The target is a Fe-Mo cluster-binding NifX family protein from Methanococcus.

Target sequence: MKVAVPMDMDTISDADSAKYFLIFKIEEKEVVDTKTLLTLEEMLKEKPNAVIINKREKFNGKMENYFCEKNDVDVCILEFIEGNLEKIE

Starting minibinder sequence: SIPETVEVIYEHIGTAKYLRRLAQEGGDFEEILLLLYINLDQAKSVVRRNVHEARKRGVSEEEINKIFRAAEEYERVYEEVRGELLRALQ

Predicted structure:
Amino acid sequence: MKVAVPMDMDTISDADSAKYFLIFKIEEKEVVDTKTLLTLEEMLKEKPNAVIINKREKFNGKMENYFCEKNDVDVCILEFIEGNLEKIE
Amino acid sequence: SIPETVEVIYEHIGTAKYLRRLAQEGGDFEEILLLLYINLDQAKSVVRRNVHEARKRGVSEEEINKIFRAAEEYERVYEEVRGELLRALQ
Repeated sequence: MKVAVPMDMDTISDADSAKYFLIFKIEEKEVVDTKTLLTLEEMLKEKPNAVIINKREKFNGKMENYFCEKNDVDVCILEFIEGNLEKIE
Repeated sequence: SIPETVEVIYEHIGTAKYLRRLAQEGGDFEEILLLLYINLDQAKSVVRRNVHEARKRGVSEEEINKIFRAAEEYERVYEEVRGELLRALQ
């Protein structure tokens, strides 16, 4: 499964203010690879299953949106794997 | 392989030191900081991917720890460079 995270410097952002995007490849509750992409278009072409953002405002209805209030991407990914992030409906 | 993975991590250390030098020579601090964060993400990917593959092949944890020791050295250099860049942006 692939999870996208918009980034601004070292913190999670929303997709509109992102400076770059991380794609986490998750297998059996473990991150097995990460890809860095510079544009929203490139991120969308990867067709991630979910996105983690720093606002409760839903981005793009084609993937599941999750809210993480923390700034640290590694913490947010672990909480996503554990099923602890709020899904944005 | 473990030795090749360690070598790649040290290449990322070298890149972080090069970015520090560019900043000291008057480069664009915001662009250099962005490149440093991308370098960090790439180094993390190298570690994650190669530790995963090594464990799948049954490589001992003692050998895998060589990767983690190199990653610890990367983190020390990264934090030093990040600190210099952030202070320069104030």

All structures and binding outcomes described here are computed predictions, not measurements.

## Mutant 1: R82N

What happens when R82N puts asparagine on the binder's third helix? Predicted affinity is lower than for the starting design, which remains the baseline for comparison. R82 forms a salt bridge with D10 in a target loop, whereas the shorter, neutral asparagine makes no lasting contact. Losing positive charge near this aspartate may be the cost.

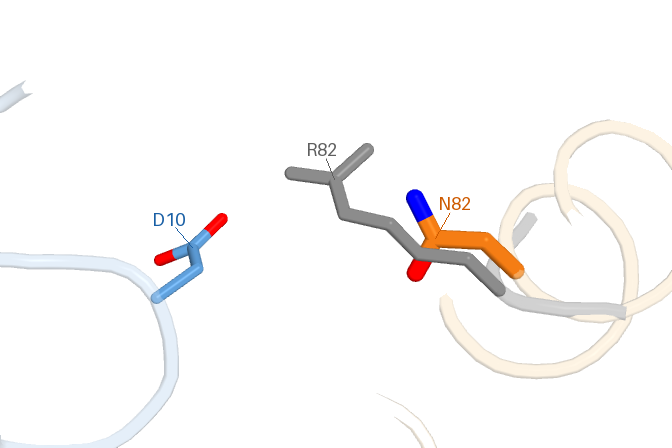
R82N beside target D10, with the old side chain gray, the new one orange and the target residue blue. Each close-up shows one of several predicted models, with close polar atoms joined by dashes; the text follows the consensus of the predictions, so the two can differ.

## Mutant 2: H52Y

How does H52Y, on the binder's second helix, compare? The prediction is essentially unchanged. Both rings rest against target V32, and tyrosine adds a hydrogen bond to target E27 without evident benefit. H52 stays.

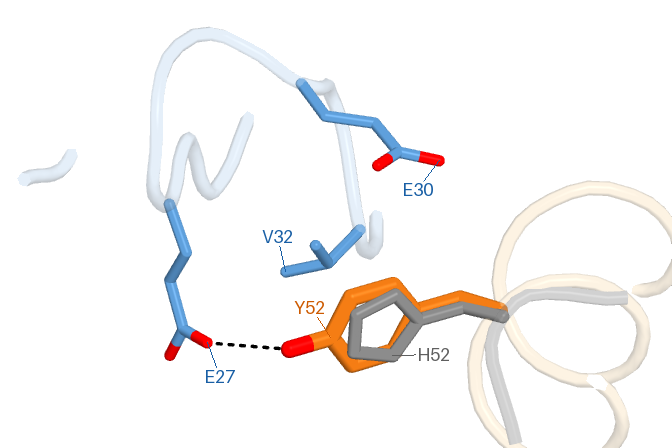
H52Y with target E27, E30 and V32.

## Mutant 3: R69E

Does the charge reversal R69E on the third helix matter? The calculation is indifferent, and R69 is retained. Neither side chain consistently reaches the target, which probably explains the tolerance.

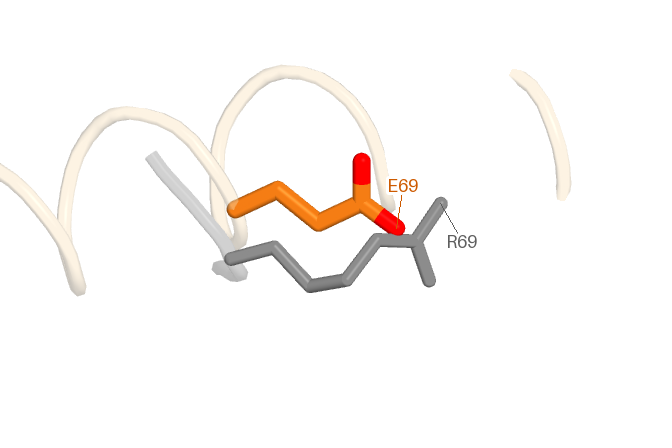
R69E, with no target residue near enough to draw.

## Mutant 4: R48F

What does R48F do on the second helix? Predicted affinity holds about level. Phenylalanine gives up arginine's salt bridge to target D74, keeps contact with target V31 and also lies against target T34. Nearby, binder S45 gains a hydrogen bond to target T34, and binder R49 settles against target D33. These changes may offset one another, and R48 stays.

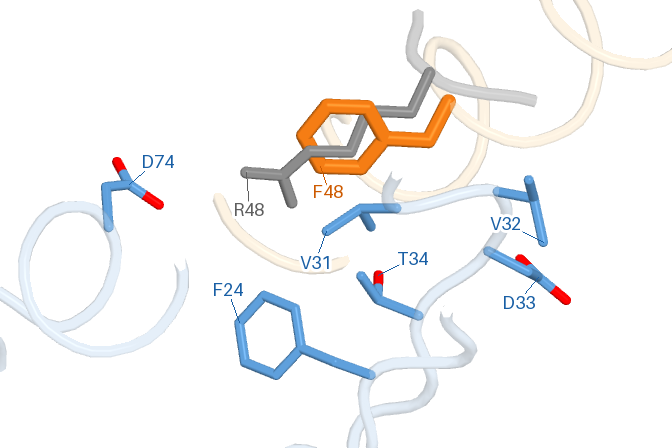
R48F among target F24, V31, V32, D33, T34 and D74.

## Mutant 5: L34F

How does L34F fare, early in the second helix? It is disfavored by the calculation and is not kept. Both side chains sit against target M9 and Y20, so the contacts alone do not explain the result. The larger, rigid ring may fit this patch less comfortably.

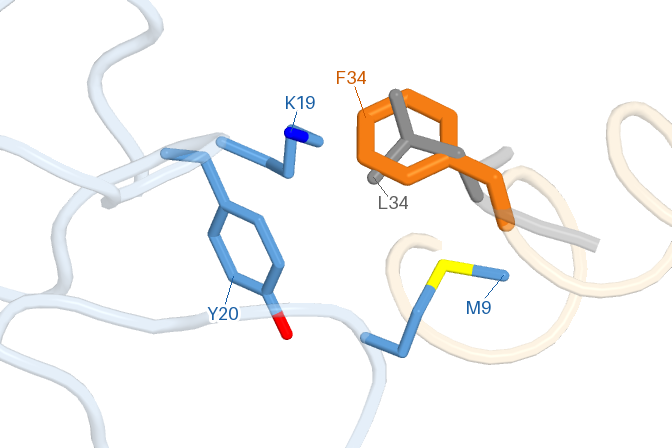
L34F beside target M9, K19 and Y20.

## Mutant 6: D41H

What follows from D41H, in the middle of the second helix? The result is a large predicted gain, and this mutant becomes the baseline. Aspartate hydrogen-bonds to Y20 and touches L22, both on a target strand. Histidine does the same here while also packing against Y20. A largely neutral ring plausibly suits this hydrophobic patch better than a carboxylate, which is costly to remove from water.

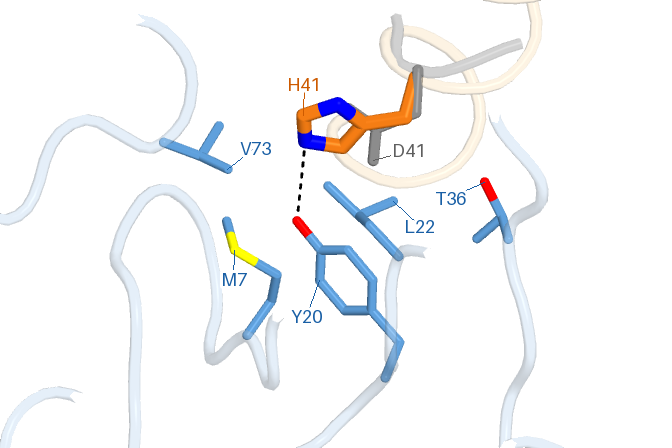
D41H with target M7, Y20, L22, T36 and V73.

## Mutant 7: S45G

With H41 in place, what is the effect of S45G, one helical turn along? Predicted affinity is higher, and G45 joins H41 in the baseline. Serine hydrogen-bonds to target D33 and the backbone of target T34, and also presses against T34. Glycine only grazes these residues, so direct contacts do not account for the gain. Removing the side chain may let the helix sit more comfortably against the target strand.

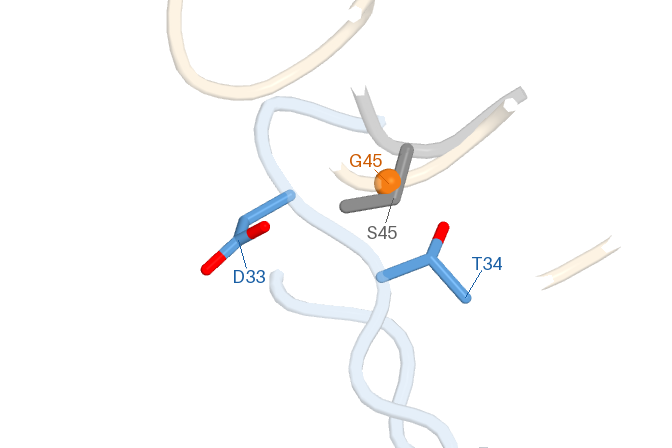
S45G opposite target D33 and T34.

## Mutant 8: H41P

Where does H41P stand against this baseline? It brings a predicted loss, so H41 stays. Histidine now rests on target Y20 and L22 without a steady hydrogen bond, and proline keeps only the L22 contact. The missing Y20 packing is a likely cause, and proline may also distort the second helix.

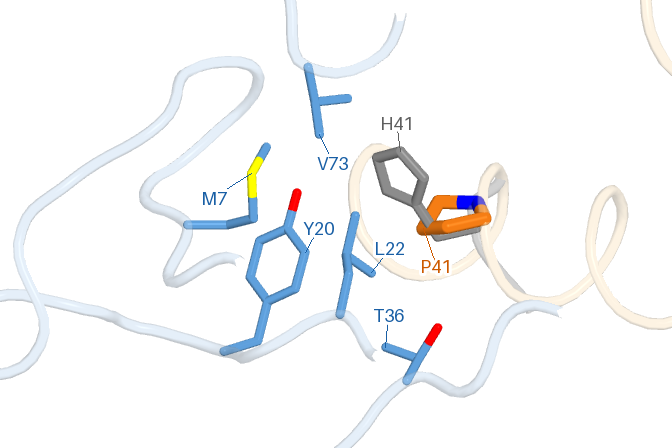
H41P with target M7, Y20, L22, T36 and V73.

## Mutant 9: E30Q

What comes of removing a charge from the binder's second helix with E30Q? There is no appreciable predicted change, and the substitution is left out. Glutamate and glutamine each just brush target M9, suggesting that this charge matters little.

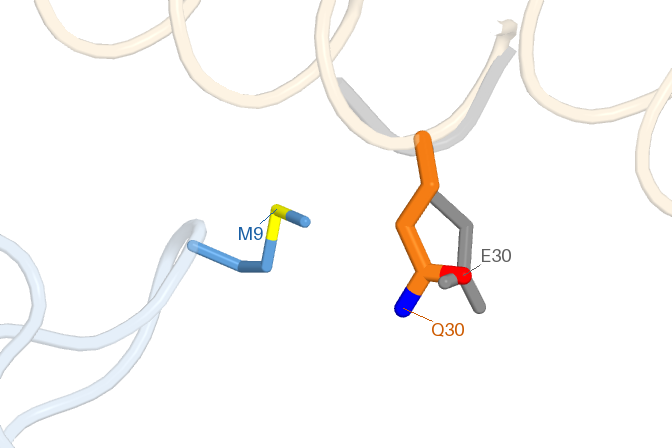
Binder E30Q near target M9.

## Mutant 10: Q42R

Does Q42R on the second helix shift the prediction? It comes out about even with the baseline, which keeps Q42. Both residues lean on target T36, and arginine adds a hydrogen bond to its backbone. Such a bond may gain little over bonding to water.

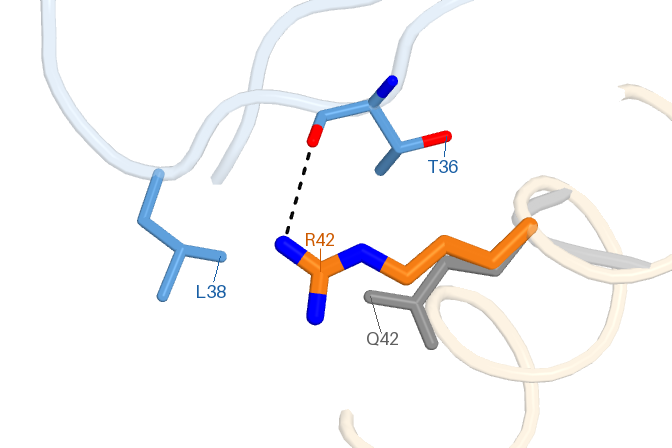
Q42R beside target T36 and L38.

## Mutant 11: K44R

How does K44R, an exchange of positive residues on the second helix, turn out? The calculation has no clear preference, so K44 remains. Either residue forms a salt bridge with D74 on a target helix. Binder R48 loses its own bridge to that aspartate, apparently at little net cost.

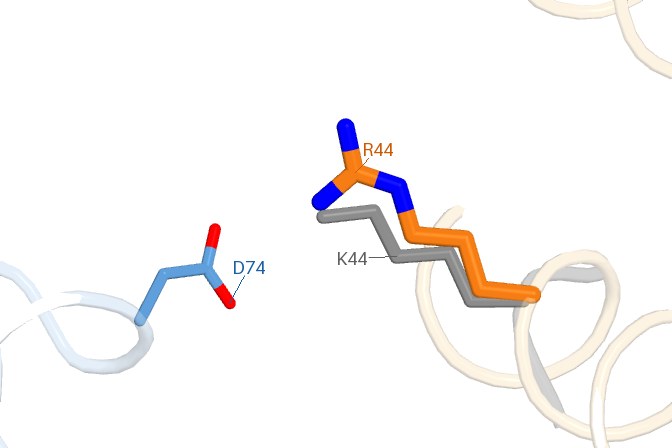
K44R with target D74.

## Mutant 12: H52I

What happens when H52I introduces a branched aliphatic side chain? Predicted affinity is lower, and H52 is kept. Isoleucine still meets target V32, but binder R48 loses its salt bridge to target D74 and the hydrogen bond it makes to target T34 in this baseline. Since tyrosine is tolerated at position 52, a flat ring may fit better there.

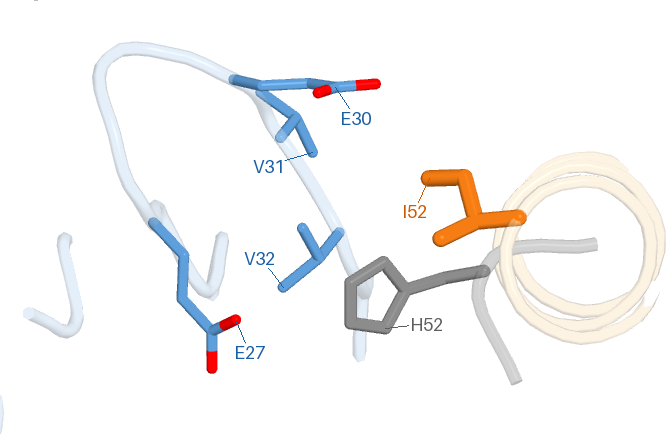
H52I with target E27, E30, V31 and V32.

## Mutant 13: I38H

What does the calculation make of I38H on the second helix? It is strongly disfavored, and I38 stays. Isoleucine lies against target Y20 in the baseline, while histidine touches both Y20 and target T36. Despite that added contact, burying polar ring nitrogens without hydrogen-bond partners may be costly where a hydrocarbon fits.

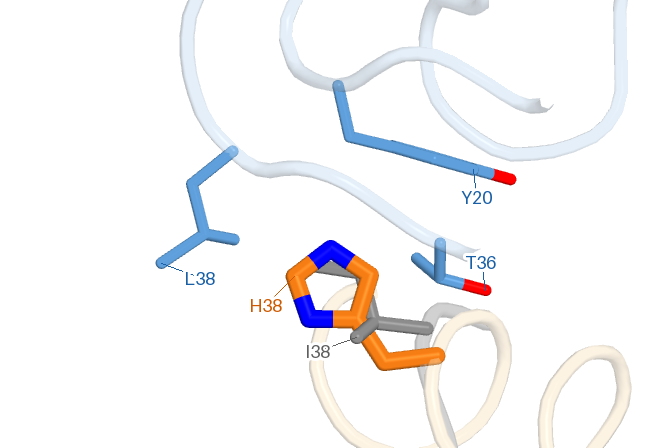
Binder I38H beside target Y20, T36 and L38.

## Mutant 14: R82K

How does R82K on the third helix compare? Predicted affinity is about the same, and R82 is retained. Lysine makes no persistent target contact, so the salt bridge to target D10 seems dispensable. Set beside the loss with asparagine, this suggests that a nearby positive charge may be enough.

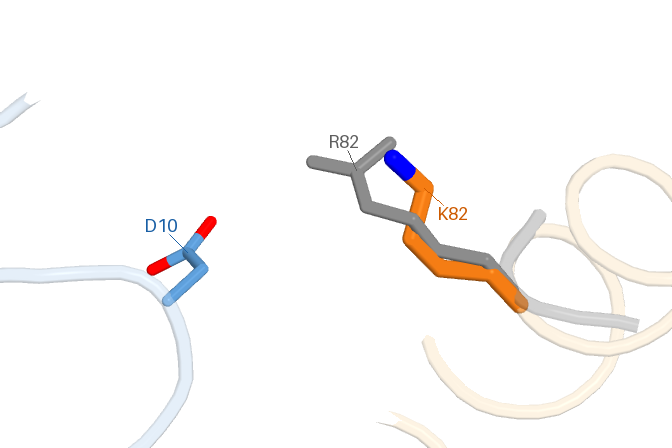
R82K near target D10.

## Mutant 15: E30D

Does shortening a binder side chain with E30D make a difference? The prediction hardly moves, and the baseline stands. Aspartate, like glutamate, only skims target M9, consistent with a tolerant position at the interface's edge.

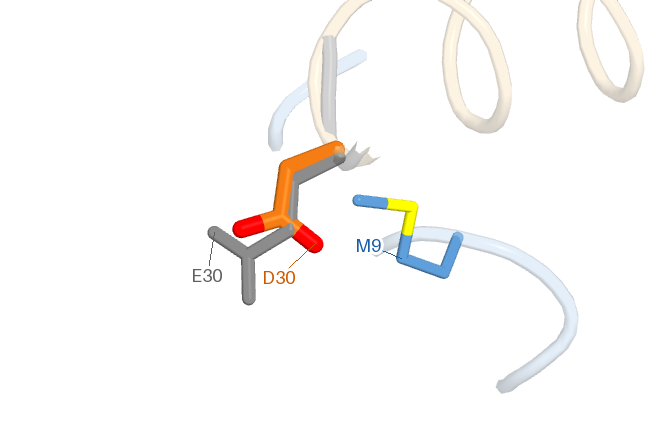
Binder E30D near target M9.

## Mutant 16: H52L

What results from H52L? The outcome is a predicted loss, and the substitution is not adopted. Leucine preserves histidine's contact with target V32, while binder R48 loses its bridge to target D74. That bridge also disappears in K44R without penalty, so it is unlikely to be the whole explanation. A preference for an aromatic ring would fit all the residues tried here.

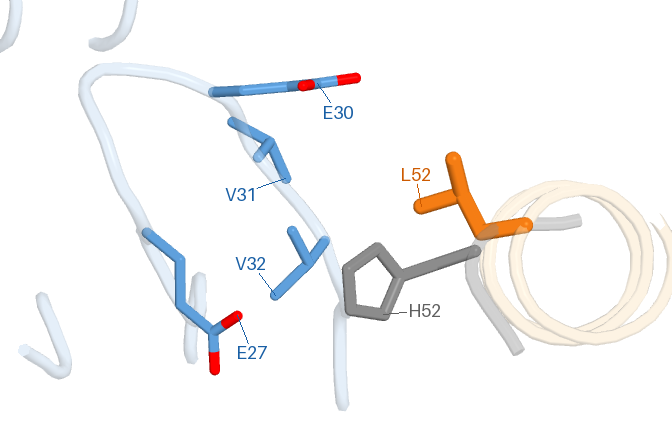
H52L with target E27, E30, V31 and V32.

## What the predictions favor

The best design in the series is D41H+S45G, with much higher predicted affinity than the start and a confidently modelled interface.

Final sequence: SIPETVEVIYEHIGTAKYLRRLAQEGGDFEEILLLLYINLHQAKGVVRRNVHEARKRGVSEEEINKIFRAAEEYERVYEEVRGELLRALQ

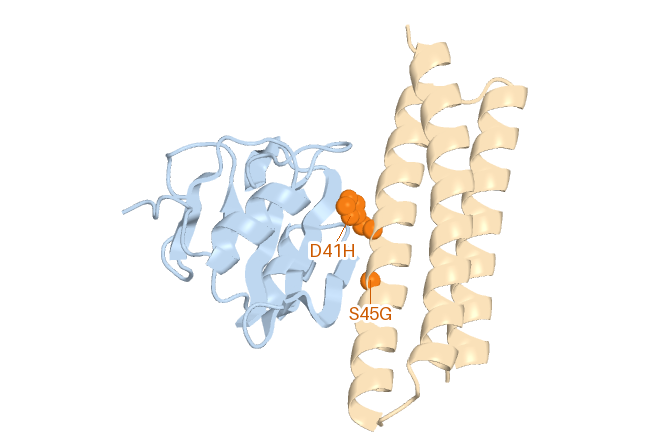
The final complex, with the target pale blue, the binder pale orange and the substituted positions 41 and 45 as orange spheres.

The binder's second helix carries most of the interface. Around target M9, Y20 and L22, the predictions favor aliphatic side chains at binder positions 34 and 38 and histidine at 41. Farther along, they favor glycine over serine at 45, opposite target D33 and T34, and a histidine or tyrosine ring at 52, against target V32. On the third helix, they favor arginine or lysine at 82, near target D10.

Binder K44 and R48 pair with target D74, although arginine at 44 and phenylalanine at 48 are each tolerated, as are the substitutions tried at 30, 42 and 69. Binder Y37 contacts target M9 and D10, and binder R49 pairs with target D33, but neither position is varied.

The calculations weigh most heavily against histidine at 38 and aspartate at 41. They also disfavor proline at 41, phenylalanine at 34, isoleucine or leucine at 52 and asparagine at 82. Overall, they appear to reward a side chain whose shape and polarity suit its patch more than one that simply adds a hydrogen bond.